User: The target is damage-inducible protein DinB.

Target sequence: MSELLTPETLLAHWQGHRRLTRRVIEAFPDDQLFSFSIGGMRPFGRLGWEMAGTVANTLHALEHDDWTGKGVDAGERTNTKAALLDVWDAGTARLNAEFPSYSAQYLATEQDMAWGRGSPMRFLLYQIDNEVHHRGQGYVYLRALGIEPPPFYVR

Starting minibinder: MSLLDELRSFGTLADALDRIQEVMDAGDPTQSEQFQILYFMSKQDEDSPIYDPGAKFDPENQARIRELREQVFRYMSR

Folding the sequences together gives this model.
């Protein structure tokens, strides 16, 4: 089967979504980013920490060929917009520097993963899907706060 | 030491499940913790359990696994 999504195209797609999510983080008032939510869902800043941690965990999994969910992002977090954006931007830089070393063949190879058989590529697609899903929650939060969200199609 | 390594270190499956419940009760599991828990529980559903084979057939352990899995998925949805 020929490859339809190259590692370069996948990285560009992921970084595009991450740029849009970054703008959603920026759009929240500083004092509501980690406190405002709707319906028992998490505040967007907390979702932001999860999405920021995904980069470190994915790179750890790639580096160690270990897709059990083990990661390196446990630790205290300062819940401010500035701290979150600093970690977000560090993740952007790390992805650009480290992700291109992994082959399409490796990313497509099925293996045991945290929730069943799959490939690293399918895991990365899950992470992007998760980010898109929760960014949608952020759009709803922003509109409830009276703030127009960034255009969803601009990345 | 990772959470998965810790979960594999308990003397019984019930103790490992107690630890998972403790992580979920703390209320803010990281995505890494969520994935390691799901991985651990999936291996307990397969033919190479870390613990005594009879423990996976205990109805109480099976019910706890189902409930804990539901707790993880519910949190992932928030």
């Amino acid at each position: 089967m020929s490859e339809l999504l190259t590692p370069e195209t996948l990285l560009a797609h992921w970084q595009g979504h991450r740029r849009l999510t970054r703008r959603v983080i920026e759009a929240f008032p500083d004092d509501q980013l980690f406190s405002f939510s709707i319906g028992g869902m998490r505040p967007f800043g907390r979702l932001g920490w999860e999405m920021a941690g995904t980069v470190a965990n994915t790179l750890h999994a790639l580096e160690h060929d270990d897709w059990t969910g083990k990661g390196v992002d446990a630790g205290e977090r300062t819940n401010t917009k500035a701290a979150l954006l600093d970690v977000w931007d560090a993740g952007t830089a790390r992805l650009n520097a480290e992700f291109p070393s992994y082959s399409a063949q490796y990313l497509a190879t099925e293996q045991d993963m945290a929730w069943g058989r799959g490939s690293p590529m399918r895991f990365l697609l899950y992470q992007i899907d998760n980010e898109v899903h929760h960014r949608g929650q952020g759009y709803v939060y922003l509109r409830a706060l009276g703030i127009e969200p960034p255009p969803f199609y601009v990345r | 030491m990772s959470l998965l390594d810790e979960l594999r270190s308990f003397g019984t499956l019930a103790d490992a499940l107690d630890r998972i419940q403790e992580v979920m009760d703390a209320g803010d599991p990281t995505q890494s913790e969520q994935f390691q828990i799901l991985y651990f529980m999936s291996k307990q559903d397969e033919d190479s359990p870390i613990y005594d084979p009879g423990a996976k057939f205990d109805p109480e352990n099976q019910a706890r696994i189902r409930e804990l899995r539901e707790q993880v998925f519910r949190y992932m949805s928030r």

All structures here are computer models, and the effects on binding are predicted from them, not measured.

Round 1 changes binder Gln31 to Asp, Gln36 to Tyr and Tyr75 to Leu. On the target, Gln31 touches Glu50 and hydrogen-bonds to Thr54 and Gln127, Gln36 lies against Gly69 and Lys70, and Tyr75 against Arg42. Does this variant bind less well than the start?

Model: Yes, it is predicted to bind far less well. It has no reliable pose, so contacts cannot show which edit is responsible. The starting design stays.

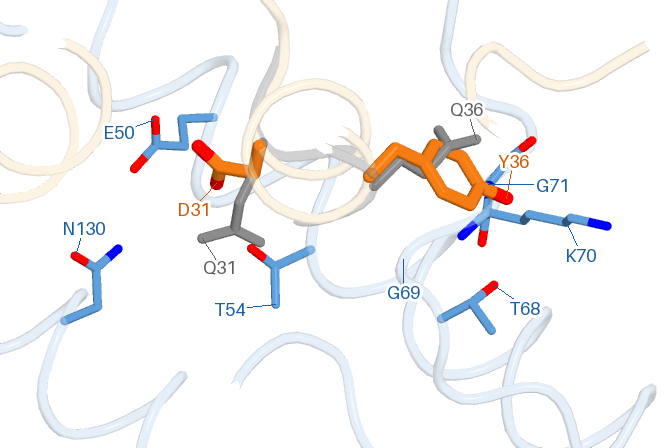
Gln31 to Asp and Gln36 to Tyr are overlaid on the earlier pose, with old side chains gray, new ones orange, and target residues, including Glu50, Thr54 and Lys70, blue. Dashes in these pictures mark polar contacts in a single prediction; a bond that most other predictions lack is treated as absent in the text.

User: Round 2 changes Gln31 to His and Tyr39 to Thr, both in the binder's third helix. Gln31 bonds to target Thr54 and Gln127, while Tyr39 rests on target Thr68, Met113 and Ala114, sharing a backbone hydrogen bond with the last. Evaluate the effect on affinity.

Model: Predicted affinity decreases sharply, and both edits are dropped. The binder cannot be placed with confidence, though threonine is probably too short to cover the surface under the tyrosine ring.

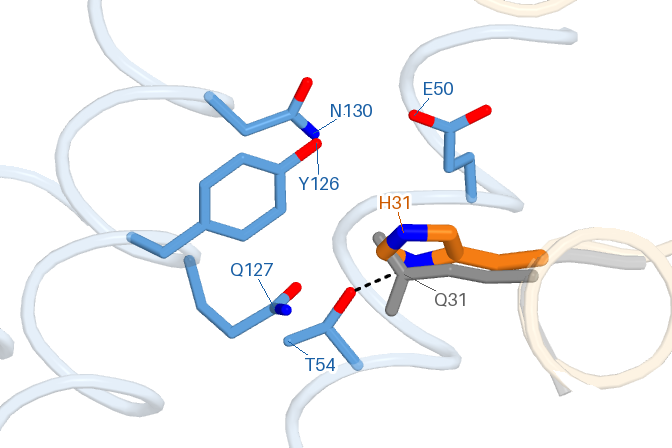
Gln31 to His is shown with target Glu50, Thr54 and Gln127.

User: Round 3 changes Asp28 to Asn, Ser32 to Asn and Gln36 to Asp. Loop residue Asp28 forms a salt bridge with target Arg46, Ser32 hydrogen-bonds to the target backbone at Gly69 and Gly71, and Gln36 touches target Gly69 and Lys70. Should I expect it to keep, gain or lose binding?

Model: It is likely to lose a great deal, so the start stands. No dependable pose emerges. Removing the charge pair or crowding the target's glycine-rich loop could each contribute.

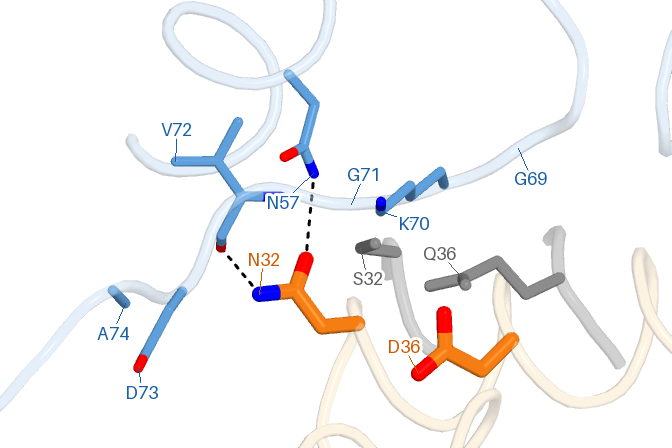
Ser32 to Asn and Gln36 to Asp appear beside target Gly69, Lys70 and Gly71.

User: Round 4 changes Ile50 to Thr and Arg78 to Gln. Ile50, in a binder loop, has no steady target contact, while the terminal Arg78 bonds through its backbone to target Arg42 and Gln137. Does this compromise binding?

Model: No, it is predicted to roughly match the start, which is retained. Gln78 keeps both bonds, presumably because they need no particular side chain, and touches target Met41. Binder Tyr75 gains a backbone bond to target Arg42, while Tyr39 loses its bond to target Ala114.

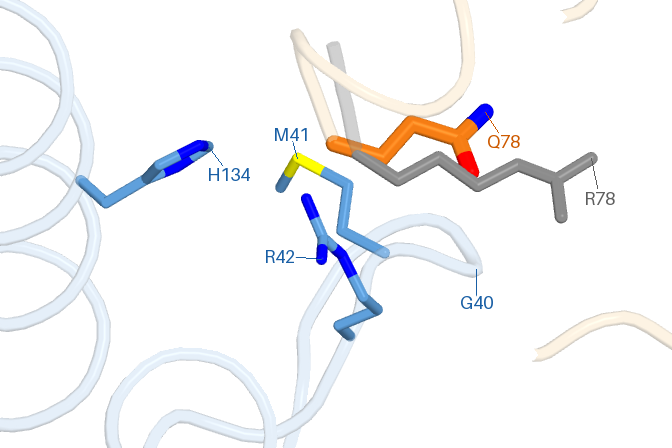
Arg78 to Gln is shown with target Met41, Arg42 and His134.

User: Round 5 repeats Ile50 to Thr and Arg78 to Gln and adds Tyr39 to Trp, replacing the ring on target Thr68, Met113 and Ala114. Is this likely to strengthen binding?

Model: Yes, likely, and all three edits enter the best design so far. Trp39 touches the same residues plus target Asp112, though without the backbone bond to Ala114. Since the other two edits were about neutral together, tryptophan appears to make the difference, probably because its larger ring covers more surface between two target loops.

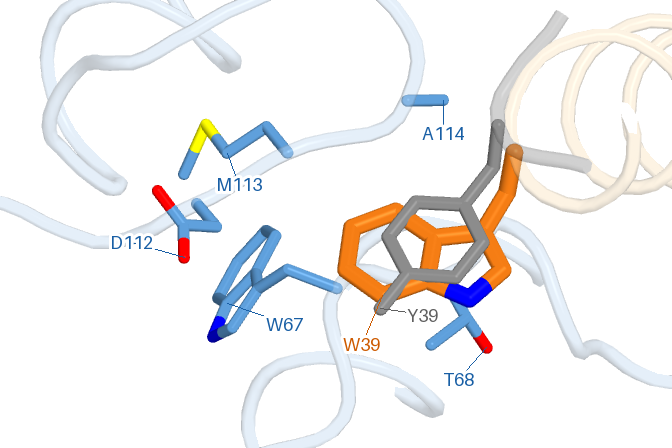
Tyr39 to Trp is shown among target Trp67, Thr68, Asp112, Met113 and Ala114.

User: Round 6 changes Gln31 to Asn, Phe35 to Asn and Gln44 to Tyr along the third helix. On the target, Gln31 bonds to Gln127, Phe35 nestles against Ala114, Trp115 and Phe123, and Gln44 grazes Asp112. Does it bind less well than the best design so far?

Model: Yes, far less well in the prediction, so it is set aside. Asn31 bonds to target Thr54 and Asn57 instead, Asn35 touches only target Gly69, and Tyr44 finds no steady partner. Leaving the hydrophobic patch under Phe35 uncovered is a plausible cause, though that edit is not isolated.

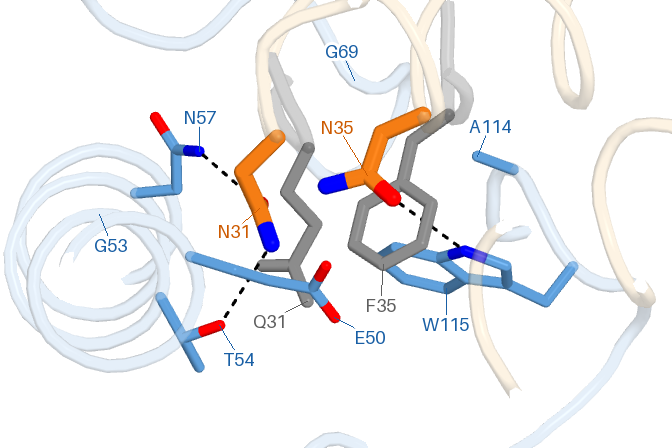
Gln31 to Asn and Phe35 to Asn appear with target Thr54, Asn57, Gly69 and Trp115.

User: Round 7 changes Leu4 to Tyr, Leu38 to Val and Ser77 to Gln, in the first, third and fourth helices. Leu4 leans on target Thr68 and Lys70, Leu38 on target Ala114, and Ser77 brushes target His134. What is the effect on affinity?

Model: Modelled affinity decreases, and none is kept. Tyr4 retains only Lys70, Val38 hardly reaches Ala114, and Gln77 skims target His133 and His134. The two leucines may simply fit these surfaces more closely.

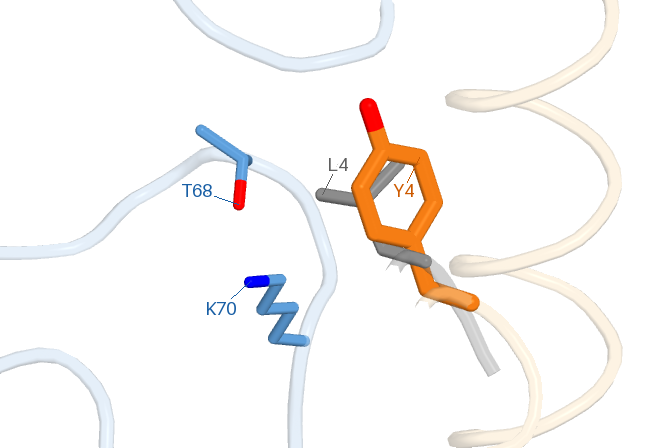
Leu4 to Tyr is shown beside target Thr68 and Lys70.

User: Round 8 changes Ser2 to Trp and Leu38 to Trp. Ser2, near the binder's N-terminus, touches target Lys70, and Leu38 touches target Ala114. Is binding expected to hold, rise or fall?

Model: It is expected to fall, so both are dropped. Trp2 spreads over target His60, Lys70 and Gly71, and Trp38 meets target Trp115, but binder Phe35 loses target Ala114. The added bulk may disturb the existing fit even as it makes new contacts.

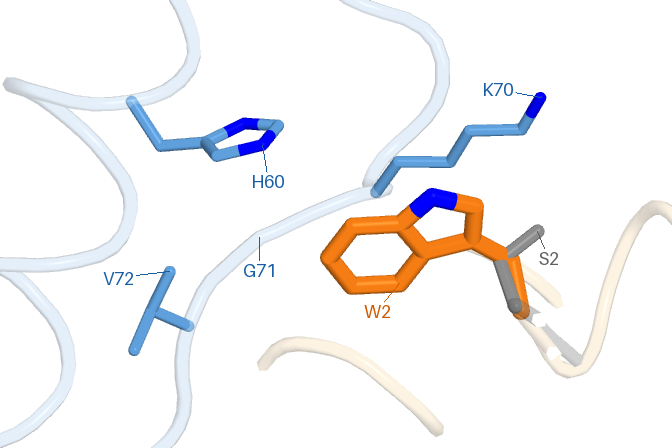
Ser2 to Trp appears with target His60, Lys70 and Gly71.

User: Round 9 changes Leu4 to Glu and Asp28 to Glu. Leu4 covers target Thr68 and Lys70, and Asp28 pairs with target Arg46. Does this compromise binding?

Model: Yes, predicted binding suffers, and neither is kept. Glu28 preserves the salt bridge, but Glu4 makes only glancing contact and forms no salt bridge with Lys70. Lost nonpolar packing at position 4 seems the likelier cause.

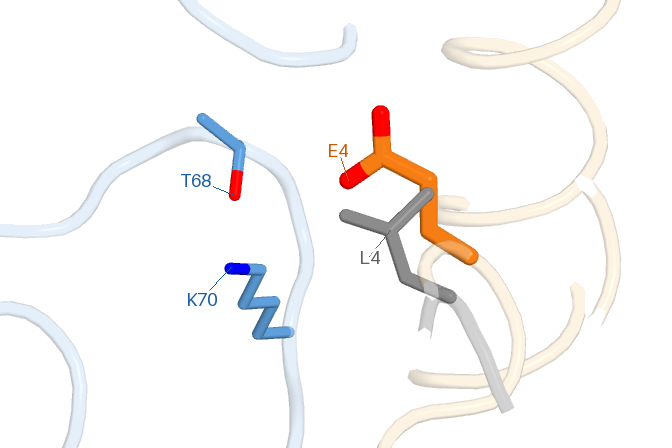
Leu4 to Glu is shown with target Thr68 and Lys70.

User: Round 10 changes Phe35 to Ile, Gln36 to His and Trp39 to Asn. On the target, Phe35 contacts Ala114, Trp115 and Phe123, Gln36 contacts Gly69 and Lys70, and Trp39 spans Thr68 and Asp112 through Ala114. Is stronger binding likely?

Model: No, it is predicted to be much weaker, and the edits are discarded. The pose shifts, with all three new side chains meeting the target loop from Thr68 to Gly71, while binder Leu4 and Asp5 lose target Lys70. Without the two rings, the helix seems to lose its hold on the loop around target Ala114.

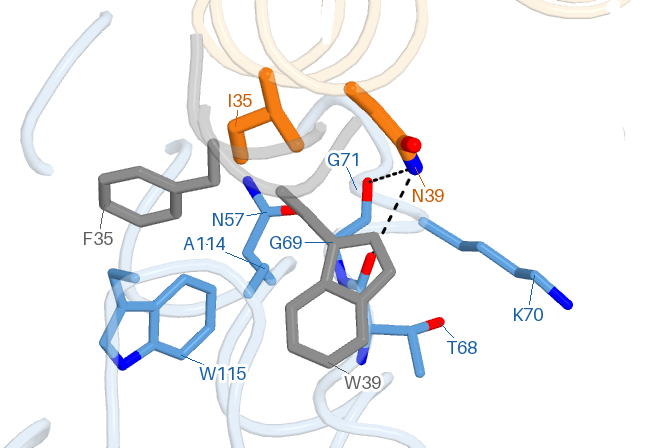
Phe35 to Ile and Trp39 to Asn appear with target Thr68, Gly69, Gly71 and Ala114.

User: Round 11 changes Leu4 to Lys, next to target Thr68 and Lys70, and Leu38 to Lys, next to target Ala114. Does this variant bind less well?

Model: Yes, computed binding is far poorer, so the leucines stay. With no trustworthy pose, repulsion from Lys70 and the cost of burying a charge against Ala114 are only possibilities.

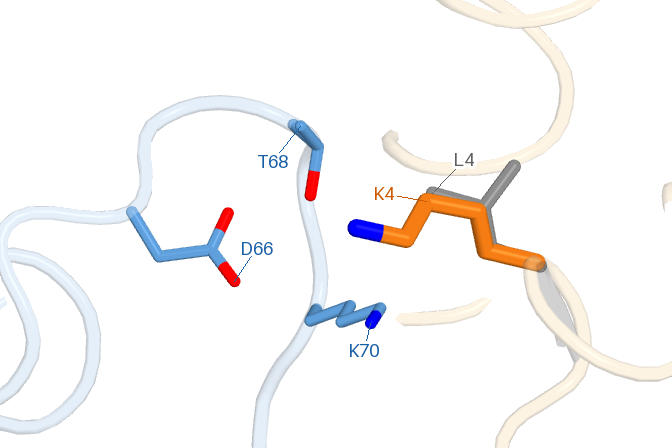
Leu4 to Lys is overlaid on the earlier pose beside target Asp66, Thr68 and Lys70.

User: Round 12 changes binder Phe35 to Met and Met41 to Leu. Phe35 sits on target Ala114, Trp115 and Phe123, while Met41, in the same helix, has no steady target contact. Evaluate the effect on affinity.

Model: Predicted affinity increases, making this the best design so far. Met35 touches target Thr68, Gly69 and Phe123, and Leu41 still has no steady partner. Binder Trp39 now reaches target Trp67, and Asp28 adds a salt bridge with target Arg77, though Gln31 loses its bond to target Gln127. Flexible, nonpolar methionine may suit the site, or leucine may steady the helix; the two cannot be separated here.

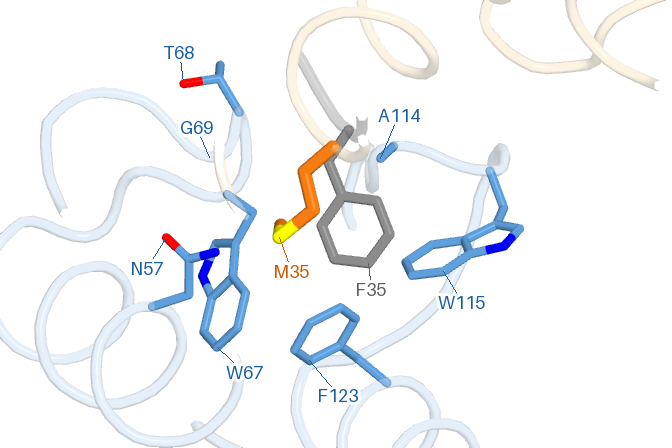
Phe35 to Met is shown among target Thr68, Gly69, Trp115 and Phe123.

User: Round 13 changes Asp28 to Tyr, Met35 to Phe and Gln36 to Tyr. On the target, Asp28 pairs with Arg46 and Arg77, Met35 touches Thr68, Gly69 and Phe123, and Gln36 bonds to the backbone of Thr68 and Gly69. Should it keep, gain or lose binding?

Model: It is likely to lose heavily, and is not carried forward. Its placement is uncertain. Earlier designs accommodate Phe35, so suspicion falls more on the lost negative charge or on a bulky ring at position 36.

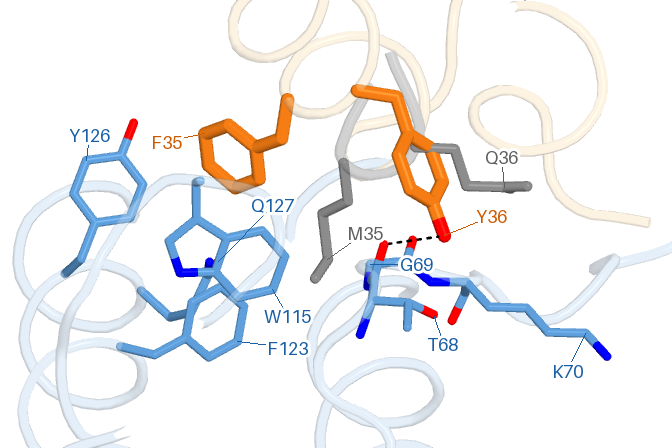
Met35 to Phe and Gln36 to Tyr appear with target Gly69, Lys70, Trp115 and Phe123.

User: Round 14 changes Ser32 to His and Ser77 to Asn. Ser32 now hydrogen-bonds to the target backbone at Gly69 and Val72, and Ser77 bonds through its own backbone to target His133. Does this compromise binding?

Model: Yes, severely in the prediction, so both serines remain. There is no reliable pose to inspect, but histidine may be too large for the spot where Ser32 tucks against the loop, as asparagine may be in round 3.

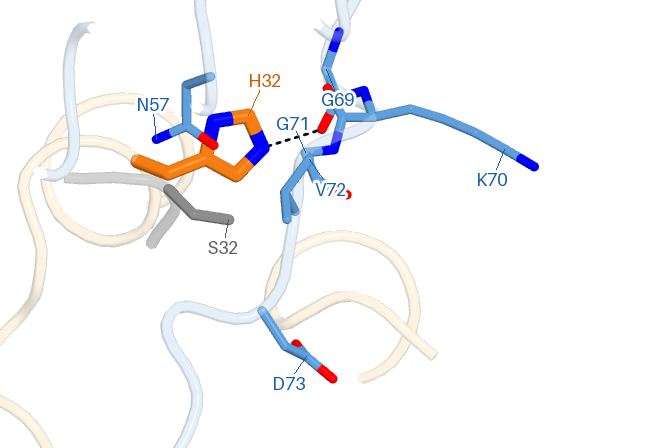
Ser32 to His is shown beside target Gly69, Gly71 and Val72.

User: Round 15 changes Trp39 to Met and Tyr75 to Gln. Trp39 covers target Trp67, Thr68 and Asp112 through Ala114, while Tyr75, in the fourth helix, rests on and bonds to target Arg42. Is this likely to strengthen binding?

Model: No, it probably weakens it greatly, and both are rejected. The model settles on no clear pose. Each edit removes a broad aromatic surface, and either loss could matter.

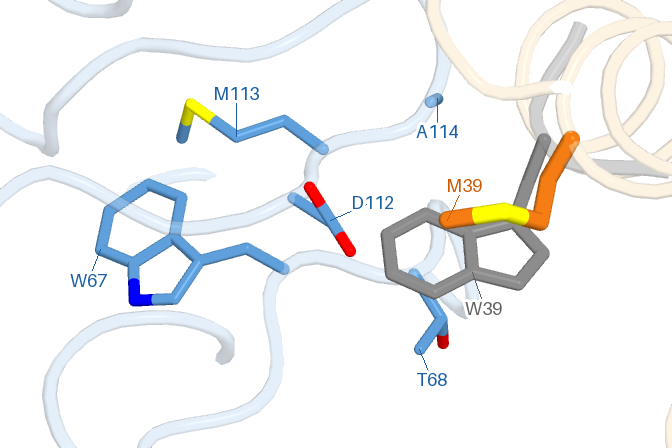
Trp39 to Met appears with target Trp67, Thr68, Met113 and Ala114.

User: Round 16 changes Pro29 to Val and Met35 to Phe. Pro29, in the loop before the third helix, has no steady target contact, and Met35 touches target Thr68, Gly69 and Phe123. Does this variant bind less well?

Model: No, it is predicted to bind better and becomes the best design so far. Phe35 contacts target Gly69, Ala114, Trp115, Phe123 and Tyr126. Val29 only grazes target Glu50, but its neighbour Thr30 gains a hydrogen bond to target Asp73. Replacing proline may let the loop adjust while the ring fills the aromatic patch, though neither edit is tested alone.

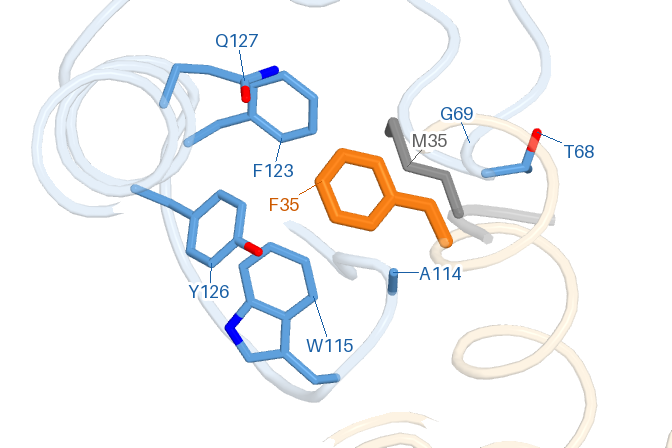
Met35 to Phe is shown among target Ala114, Trp115, Phe123 and Tyr126.

User: Round 17 changes Asp5 to Trp and Thr30 to Asn. Asp5, in the first helix, forms a salt bridge with target Lys70, and Thr30 bonds to target Asp73. What happens to affinity?

Model: Computed affinity drops steeply, and neither is kept. Both new residues lack steady contacts, and binder Ser2 and Leu4 also let go of Lys70. The original polar pairings may help hold this side of the interface in place.

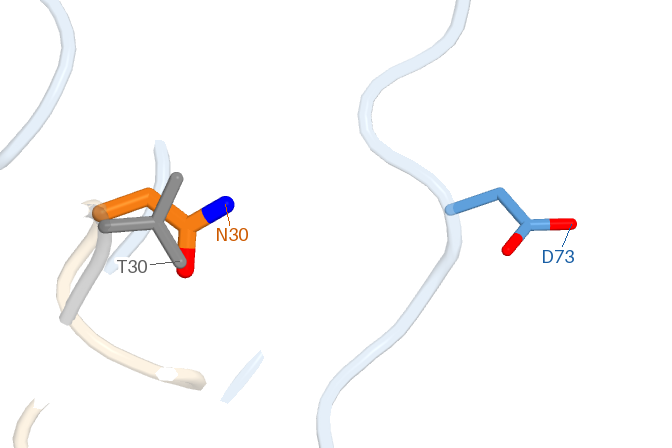
Thr30 to Asn is shown with target Asp73.

User: Round 18 changes Leu4 to Gln and Trp39 to Tyr. Leu4 lies on target Thr68 and Lys70, and Trp39 reaches from target Trp67 and Thr68 across to Asp112, Met113 and Ala114. Is it expected to keep, gain or lose binding?

Model: It is likely to lose binding, so the edits are dropped. Gln4 hydrogen-bonds to Thr68 and Tyr39 to Asp112, but the smaller ring misses Trp67, and binder Leu38 leaves Ala114. The new bonds apparently do not repay the lost packing.

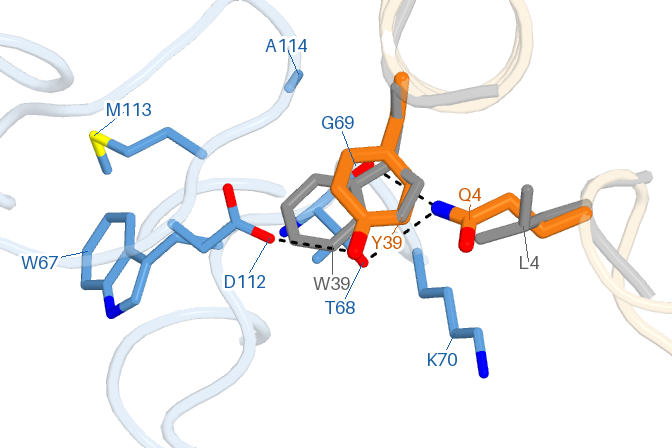
Trp39 to Tyr and Leu4 to Gln appear with target Trp67, Thr68, Lys70 and Asp112.

User: Round 19 changes Leu4 to Thr, Trp39 to Ala and Ser77 to Thr. Leu4 and Trp39 start from those same contacts, and Ser77 has its backbone bond to target His133. Does this compromise binding?

Model: Yes, predicted binding is weaker, and none is kept. Thr77 preserves the bond, but Thr4 scarcely reaches target Lys70 and Ala39 touches only target Ala114. Both side chains are probably too short to cover these surfaces.

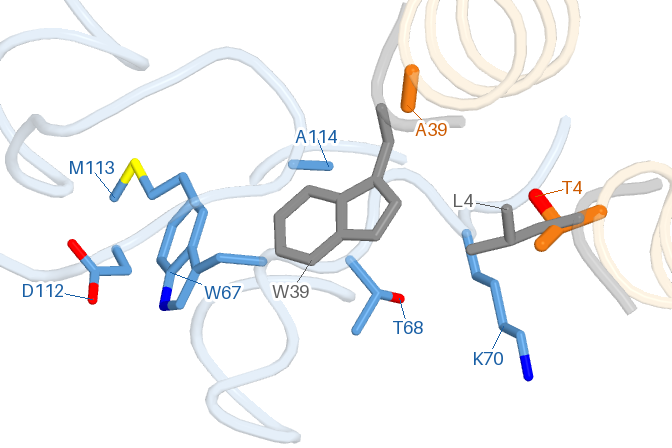
Trp39 to Ala and Leu4 to Thr are shown with target Thr68, Lys70 and Ala114.

User: Which design is best overall?

Model: The round 16 design, which is predicted to bind far better than the start, with a confidently modelled interface. It carries Pro29 to Val, Tyr39 to Trp, Met41 to Leu, Ile50 to Thr and Arg78 to Gln.

Final sequence: MSLLDELRSFGTLADALDRIQEVMDAGDVTQSEQFQILWFLSKQDEDSPTYDPGAKFDPENQARIRELREQVFRYMSQ

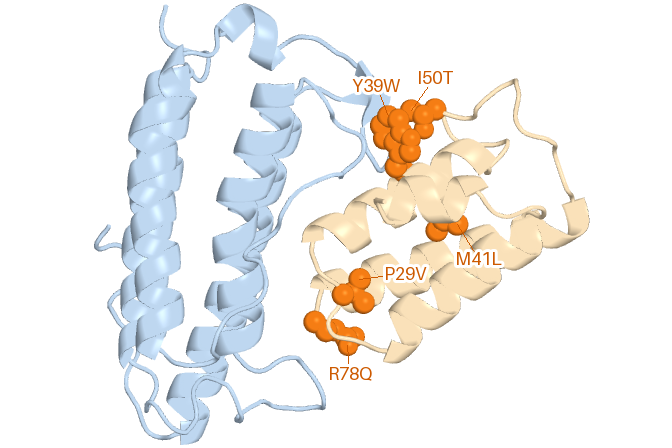
The whole final complex is shown with the target pale blue, the binder pale orange and side chains that differ from the start as orange spheres.

User: What does this target want from a binder?

Model: The predictions favor a helix carrying large hydrophobic side chains at binder positions 35 and 39. Tryptophan at 39, bridging the target loops around Thr68 and Ala114, has the clearest support. Position 35 suits phenylalanine against target Trp115, Phe123 and Tyr126, though methionine is also accommodated. Leucines at 4 and 38 add nonpolar packing.

Around this core, they favor a small Ser32 and a glutamine at 36 against the target's glycine-rich loop, Gln31 bonding to target Asn57 and Gln127, Thr30 to target Asp73, and acidic residues at 5 and 28 facing target Lys70 and Arg46. Binder Tyr75 lies on target Arg42, and the residues after it attach mainly through their backbone.

Most edits come in groups, so individual blame is tentative, but the predictions argue against small or polar residues at 35 and 39, charge or extra bulk at 4 and 38, larger side chains at 32 and 36, and removing the acids at 5 and 28.